The target is the YlxR domain-containing protein.

Target sequence: MSGRTQARACPERTCVGCRERAAKSDLLRVVAIGDECVSDPRGTLPGRGAYVHPAVVCLDQAVRRRAFPRALRSAGALDTEGLRKTLAAPAEATP

Starting antibody Fv, numbered sequentially along each chain: VH: QVQLVQSGAEVKKPGASVKVSCKASGYTFRDAMVNWVRQAPGQGLEWMGWIIPKFDKPDYAQKVQGRVTMTADTSTSTAYMDLRSLRSDDTAVYYCARDDFQKPEGGMDVWGQGTTVTVSS VL: DIVMTQTPLSLSVTPGQPASISCKSSQSLVDSNGNTKFYWYLQKPGQPPQLLIYEVSNRFSGVPDRFSGSGSGTDFTLKISRVEAEDVGIYYCMQVRDGIRTFGQGTKVEIK

Computed backbone of the complex, before any changes:
Amino acid sequence: MSGRTQARACPERTCVGCRERAAKSDLLRVVAIGDECVSDPRGTLPGRGAYVHPAVVCLDQAVRRRAFPRALRSAGALDTEGLRKTLAAPAEATP
Amino acid sequence: QVQLVQSGAEVKKPGASVKVSCKASGYTFRDAMVNWVRQAPGQGLEWMGWIIPKFDKPDYAQKVQGRVTMTADTSTSTAYMDLRSLRSDDTAVYYCARDDFQKPEGGMDVWGQGTTVTVSS
Amino acid sequence: DIVMTQTPLSLSVTPGQPASISCKSSQSLVDSNGNTKFYWYLQKPGQPPQLLIYEVSNRFSGVPDRFSGSGSGTDFTLKISRVEAEDVGIYYCMQVRDGIRTFGQGTKVEIK
Repeated sequence: MSGRTQARACPERTCVGCRERAAKSDLLRVVAIGDECVSDPRGTLPGRGAYVHPAVVCLDQAVRRRAFPRALRSAGALDTEGLRKTLAAPAEATP
Repeated sequence: QVQLVQSGAEVKKPGASVKVSCKASGYTFRDAMVNWVRQAPGQGLEWMGWIIPKFDKPDYAQKVQGRVTMTADTSTSTAYMDLRSLRSDDTAVYYCARDDFQKPEGGMDVWGQGTTVTVSS
Repeated sequence: DIVMTQTPLSLSVTPGQPASISCKSSQSLVDSNGNTKFYWYLQKPGQPPQLLIYEVSNRFSGVPDRFSGSGSGTDFTLKISRVEAEDVGIYYCMQVRDGIRTFGQGTKVEIK
């Protein structure tokens, strides 16, 4: 039961896949560069962003709904394969 | 291990150009950002721009816009910074620095050893 | 555009004593998404810079816990709880906004 809202500097965004609102910290920022969706988890890339839960289910929903071109104001289709690989790979490659 | 190795020192005259290379190893070069940062003698750090190697749209600092071209060759895992119309105040150590921006943690976490460029008449 | 101002510019510290470095930005670093992209770097003598703190307060991997970052909006602080000889060098704050990176002018930390 979390009815007591704590809020303040805790911005929310809508996941473009499942359409649920969530804290920004629970979502992955995605930007378009060229014709490709690129993950931007630290928010350091310039430009317009879209937000999606970092889960294949939400990515697939976003792709089926063509949500990324609309949210990112892209004239054409965007390649999401690199984004899928990023979501599937925990990137802790320090042996 | 993750490493950036830069080309050697250069001495140039005003009006010339210099092209500094930055060869990467130990990570997926095409997918991470390469920043270029310079440091004039006795001075602080000055960001010059960045490129993500698999894309052809670098972003440049206003101060050097028009005189700099940043490129990358993914087949050799090498980034380049070409600075033209050199002036004496371009004398500096030039660094390349990787930012694996798709990881949730970090920043410019791997730096090259630096390339000294001296511009003198 | 954004100016990053560090104080002090130079700091002499007795080994084992604390040090504190301030960095002020000319405008709020909180972006429209609520992120504050603010970093601390250390450049040891003769070396390239190294990342210490990312996103205001997070220590990068391998950075000792005697380093801590704090702040919000326009005012940021790096603290070293007990300065050691290996901490000598120049400390730079840096911000990222709209893809543009801006460094402070640096704070030289020496052992006296």

Nothing here was measured in a laboratory: all structures and effects on binding are computed predictions.

## Trial 1: heavy-chain G106Y

What happens when a CDR-H3 glycine becomes tyrosine?

Result: G106Y is predicted to weaken binding greatly. The glycine makes a backbone hydrogen bond with target R42, whereas the variant cannot be placed reliably on the target. The loop probably lacks room for a ring here, or needs a shape that glycine allows. The starting antibody remains the working design.

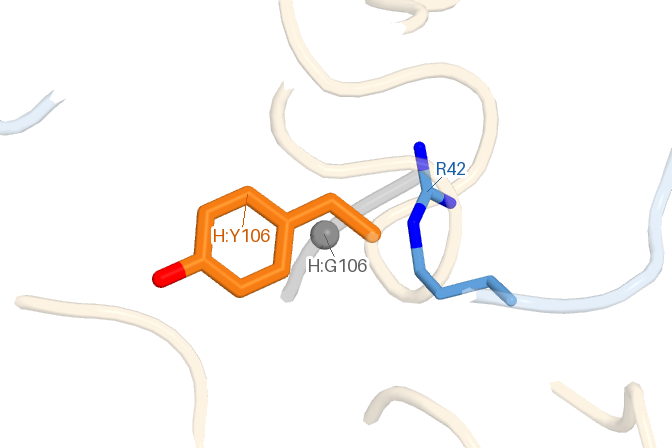
Heavy-chain G106Y overlaid on the earlier pose beside target R42, with the old residue gray, the new one orange and the target blue. Only one of the repeated predictions is pictured each time, with dashes for its possible hydrogen bonds; a bond that most other predictions lack is treated as absent in the text.

## Trial 2: heavy-chain F101E

How does glutamate fare in place of this CDR-H3 phenylalanine?

Result: The F101E variant is expected to be a much weaker binder. The phenylalanine rests against target V38 and L45, and with glutamate no dependable binding arrangement emerges. Burying a charge against these hydrophobic side chains is likely to be costly. Phenylalanine stays.

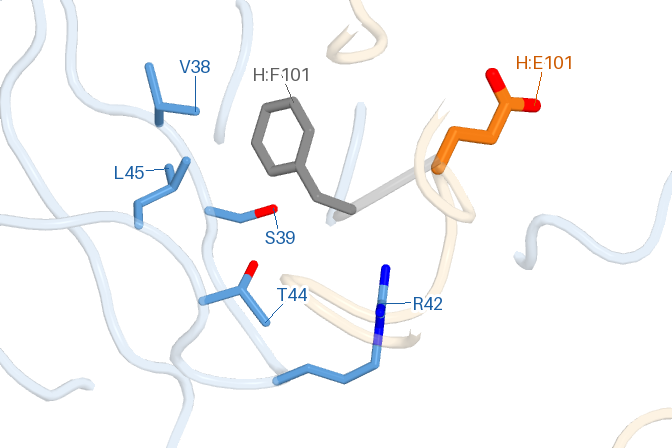
Heavy-chain F101E overlaid on the earlier pose, with target V38, S39, R42, T44 and L45.

## Trial 3: heavy-chain E105T

What follows from trading a CDR-H3 glutamate for the smaller, neutral threonine?

Result: E105T is predicted to leave binding about the same. Both residues only graze target R42. The glutamate forms no salt bridge with it, which may be why its charge is dispensable. The change is not kept.

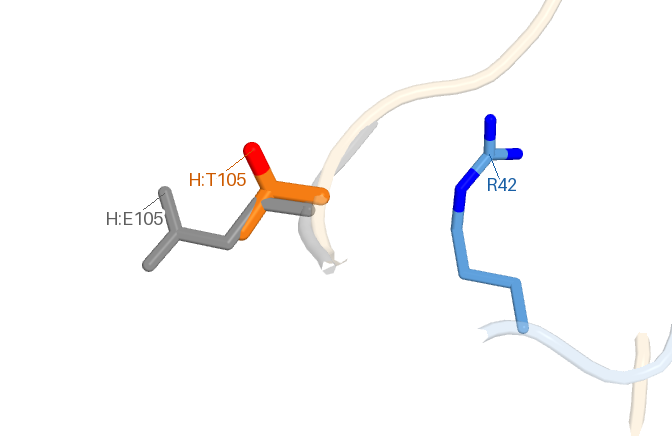
Heavy-chain E105T beside target R42.

## Trial 4: heavy-chain K103R

Does it matter which positive side chain occupies this CDR-H3 position?

Result: K103R is expected neither to help nor to hurt. Lysine and arginine both make a backbone hydrogen bond with target R42, a contact that appears indifferent to the swap. The working design retains lysine.

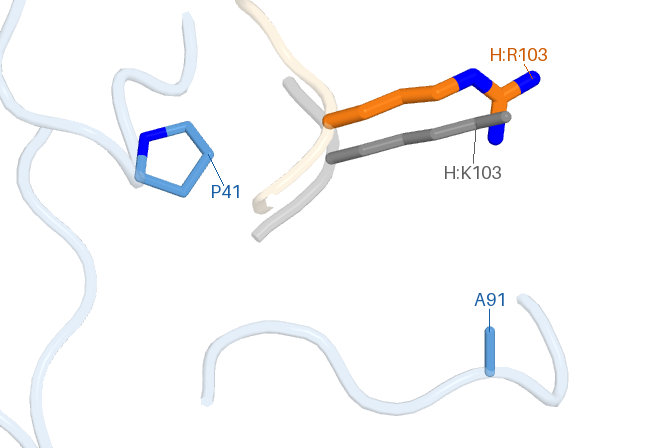
Heavy-chain K103R with target P41 and A91.

## Trial 5: light-chain N33E

What does a negative charge do in place of this CDR-L1 asparagine?

Result: N33E is predicted to strengthen binding greatly. The asparagine hydrogen-bonds to target R13 and Y51 and lies against R13 and K24. Glutamate keeps the bond to Y51, makes backbone hydrogen bonds with R13 and K24, and adds a salt bridge with target R29 and a hydrogen bond to the backbone of target G49. Nearby, light-chain N35 gains a hydrogen bond to target Y51, while light-chain S32 loses its backbone bond with target R13.

A carboxylate seems well suited to this cluster of positive charges and hydrogen-bond donors. N33E joins the working design.

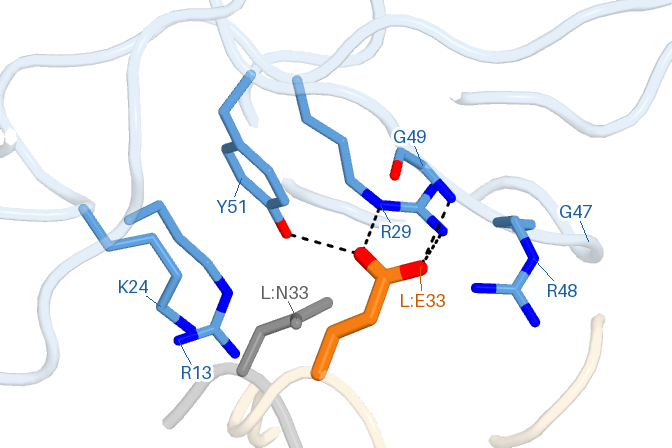
Light-chain N33E among target R13, K24, R29, G49 and Y51.

## Trial 6: heavy-chain E105G

What if this CDR-H3 position loses its side chain altogether?

Result: E105G is expected to hurt binding. Glycine, like glutamate, has only marginal contact with target R42, but the hydrogen bond between light-chain N35 and target Y51 disappears. Since threonine is tolerated here, extra loop flexibility is a likelier cause than lost charge. Glutamate stays.

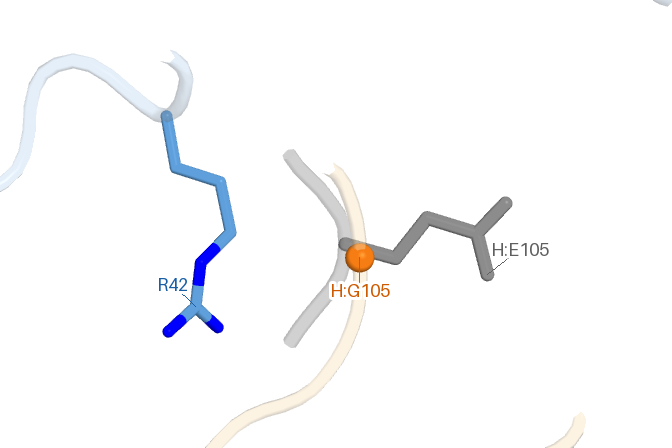
Heavy-chain E105G beside target R42.

## Trial 7: heavy-chain P104Y

How does CDR-H3 respond when its proline becomes tyrosine?

Result: P104Y is predicted to weaken binding sharply. Proline just brushes target P41 and R42. Tyrosine settles against P41, but light-chain N35 again loses its bond to target Y51. These contacts hardly explain so large an effect; proline's rigid ring may be holding the loop in shape. The change is discarded.

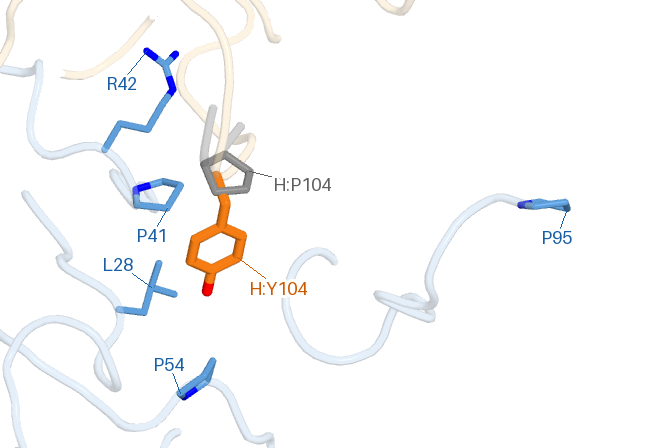
Heavy-chain P104Y with target L28, P41, R42, P54 and P95.

## Trial 8: heavy-chain G106W

What does tryptophan do in place of this CDR-H3 glycine?

Result: With G106W, the antibody is expected to be a far weaker binder. Glycine offers a backbone hydrogen bond with target R42, while the variant yields no trustworthy complex. As with tyrosine, crowding or a distorted backbone is a plausible cause. Glycine is retained.

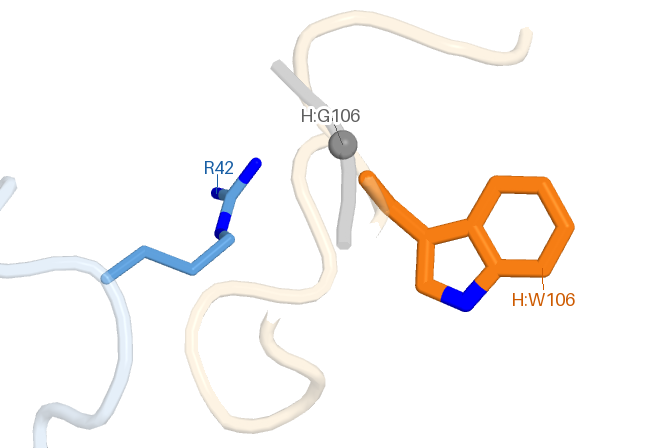
Heavy-chain G106W beside target R42.

## Trial 9: light-chain Y39T

What comes of shrinking a CDR-L1 tyrosine to threonine?

Result: Y39T is expected to help binding. Tyrosine only skims target R42 and T44, and threonine has no consistent contact with the target, so direct contacts do not explain the gain. Removing the ring may let neighbouring residues settle more comfortably. The working design now carries light-chain N33E+Y39T.

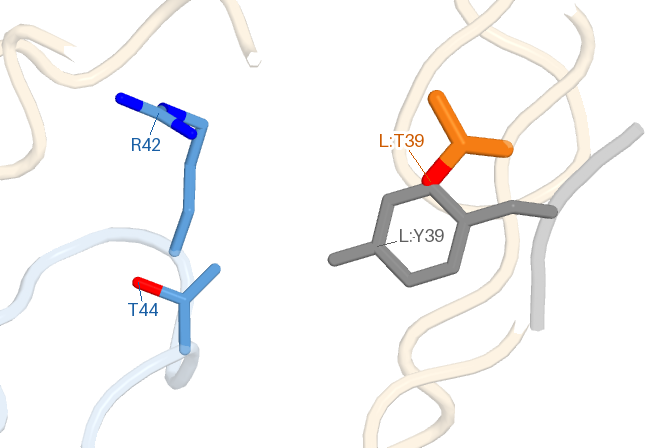
Light-chain Y39T with target R42 and T44.

## Trial 10: light-chain K37N

How does a short, neutral asparagine compare with this CDR-L1 lysine?

Result: K37N is predicted to strengthen binding. Lysine lies against target G43 and hydrogen-bonds to its backbone. Asparagine bonds to the backbone of target R42 instead, and heavy-chain W50 gains packing against target L45. The shorter amide may fit this target loop more closely while removing a positive charge near its arginine. The change is carried forward.

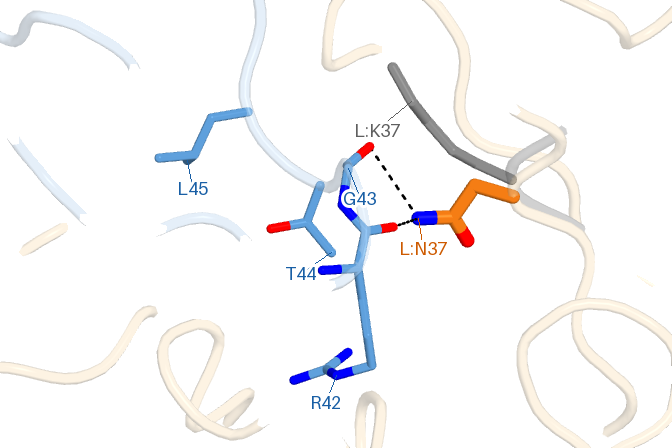
Light-chain K37N with target R42, G43, T44 and L45.

## Trial 11: heavy-chain F101S

What happens when a small, polar serine replaces the CDR-H3 phenylalanine?

Result: The F101S variant is expected to be a weaker binder. Packing against target V38 and L45 gives way to glancing contacts with target S39, D40, P41, R42, T44 and L45. Together with the glutamate trial, this suggests that the site needs a sizeable hydrophobic group. The working design keeps phenylalanine.

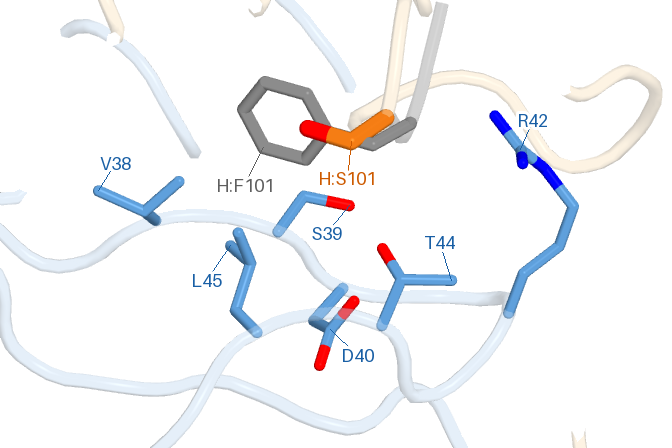
Heavy-chain F101S with target V38, S39, D40, R42, T44 and L45.

## Trial 12: heavy-chain E105T

How does threonine fare here now that the light chain has changed?

Result: Once more, E105T has no clear predicted effect on binding. Threonine keeps the faint contact with target R42 and also grazes target E92, while heavy-chain W50 loses its packing against target L45. These shifts seem to matter little overall, and the change is left out.

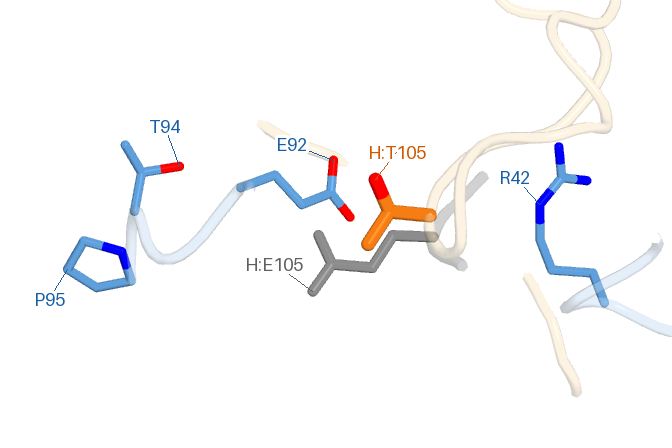
Heavy-chain E105T with target R42, E92, T94 and P95.

## Trial 13: heavy-chain E105I

What about a hydrophobic isoleucine at the same position?

Result: The E105I variant is expected to bind about as well as the working design. Like glutamate, isoleucine scarcely reaches target R42. Charged, polar and hydrophobic residues all serve here and glycine does less well, so having a side chain may matter more than its chemistry. Glutamate remains.

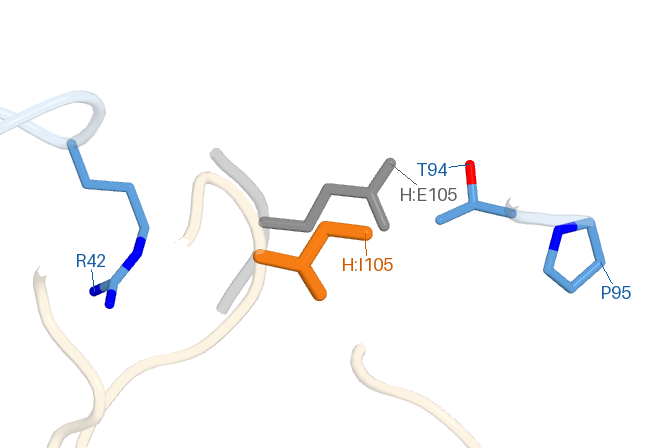
Heavy-chain E105I with target R42, T94 and P95.

## Trial 14: heavy-chain G107Y

What is the effect of tyrosine at the other CDR-H3 glycine?

Result: G107Y is expected to hurt binding severely. This glycine has little contact with target R42, yet the variant has no reliable placement on the target. Its role is probably structural, allowing a tight turn or fitting where a ring cannot. The change is set aside.

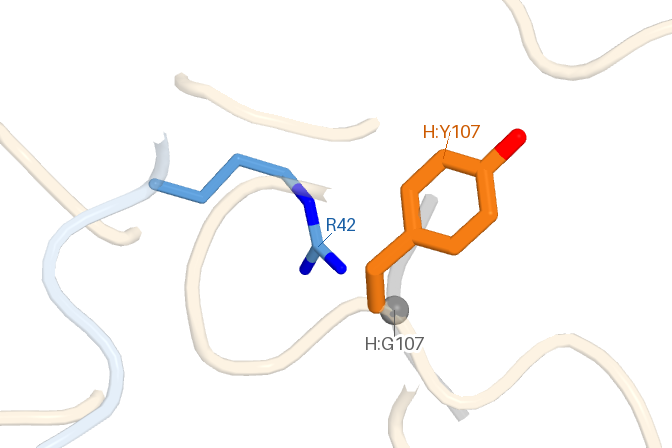
Heavy-chain G107Y overlaid on the earlier pose beside target R42.

## Trial 15: heavy-chain Q102M

How does methionine compare with a similarly sized glutamine in CDR-H3?

Result: Predicted binding is essentially unchanged by Q102M. Glutamine hydrogen-bonds to target S39, whereas methionine rests against it, and heavy-chain W50 loses its packing against target L45. The new packing may roughly offset what is lost. Glutamine stays.

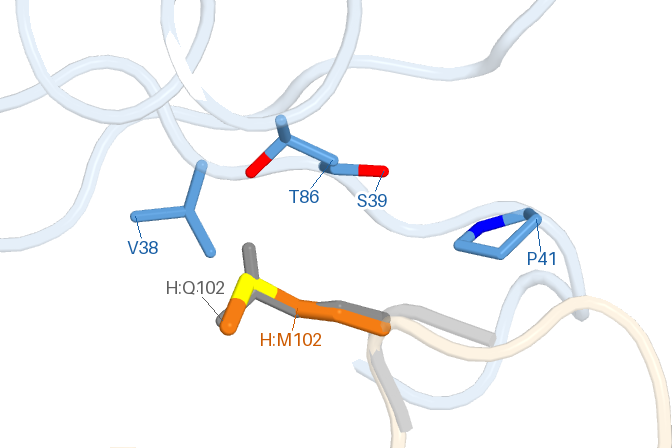
Heavy-chain Q102M with target V38, S39, P41 and T86.

## Trial 16: light-chain S32M

What does a longer, nonpolar methionine do in place of this CDR-L1 serine?

Result: S32M is expected to make little difference to binding. In the working design, serine only brushes target R13, and methionine does the same. The side chain probably points away from the interface. The change is not adopted.

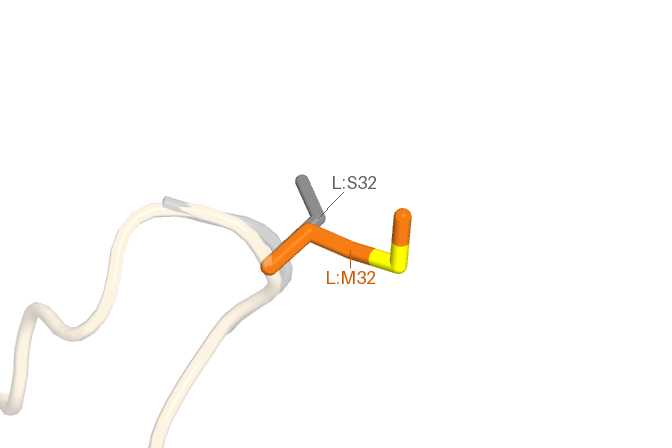
Light-chain S32M, with no target residue near enough to be drawn.

## What this target wants

The best design carries light-chain N33E+K37N+Y39T with the heavy chain unchanged. It is expected to be a much stronger binder than the starting antibody, and its interface is modelled with confidence.

Final sequence: VH: QVQLVQSGAEVKKPGASVKVSCKASGYTFRDAMVNWVRQAPGQGLEWMGWIIPKFDKPDYAQKVQGRVTMTADTSTSTAYMDLRSLRSDDTAVYYCARDDFQKPEGGMDVWGQGTTVTVSS VL: DIVMTQTPLSLSVTPGQPASISCKSSQSLVDSEGNTNFTWYLQKPGQPPQLLIYEVSNRFSGVPDRFSGSGSGTDFTLKISRVEAEDVGIYYCMQVRDGIRTFGQGTKVEIK

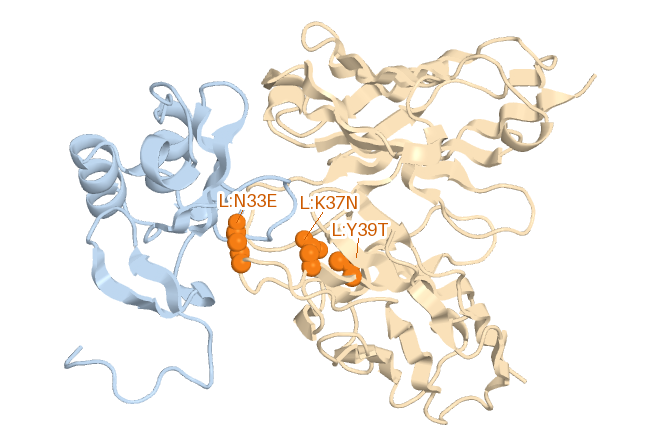
The final complex, with the target pale blue, the antibody pale orange and the side chains of light-chain N33E+K37N+Y39T as orange spheres.

The predictions favor a binder that surrounds the target loop containing R42. Heavy-chain D99 forms a salt bridge with that arginine, heavy-chain D100, K103 and G106 make backbone hydrogen bonds with it, and light-chain Y54 and E55 lie against it. Near this loop, smaller neutral residues are favored in CDR-L1: asparagine over lysine at light-chain 37, and threonine over tyrosine at light-chain 39.

The largest predicted gain comes from glutamate at light-chain 33, facing target R13, R29, G49 and Y51, with light-chain N35 bonding to target K24 and Y51 alongside it. The target's hydrophobic surface is met by aromatic rings: heavy-chain F101 on target V38 and L45, heavy-chain F55 on target I33 and V38, and heavy-chain W50 on target L45 and P46. Of these rings, only F101 is tested by substitution. Heavy-chain K54 adds a salt bridge with target E36.

The predictions argue against bulky rings at heavy-chain G106 and G107, tyrosine in place of heavy-chain P104, an acidic or small polar residue at heavy-chain 101, and glycine at heavy-chain 105. The other changes tried at heavy-chain 102, 103 and 105 and at light-chain 32 are tolerated without clear benefit. Overall, the predictions favor preserving the glycines, proline and phenylalanine of CDR-H3 while matching CDR-L1 to the target's positive charges and exposed backbone.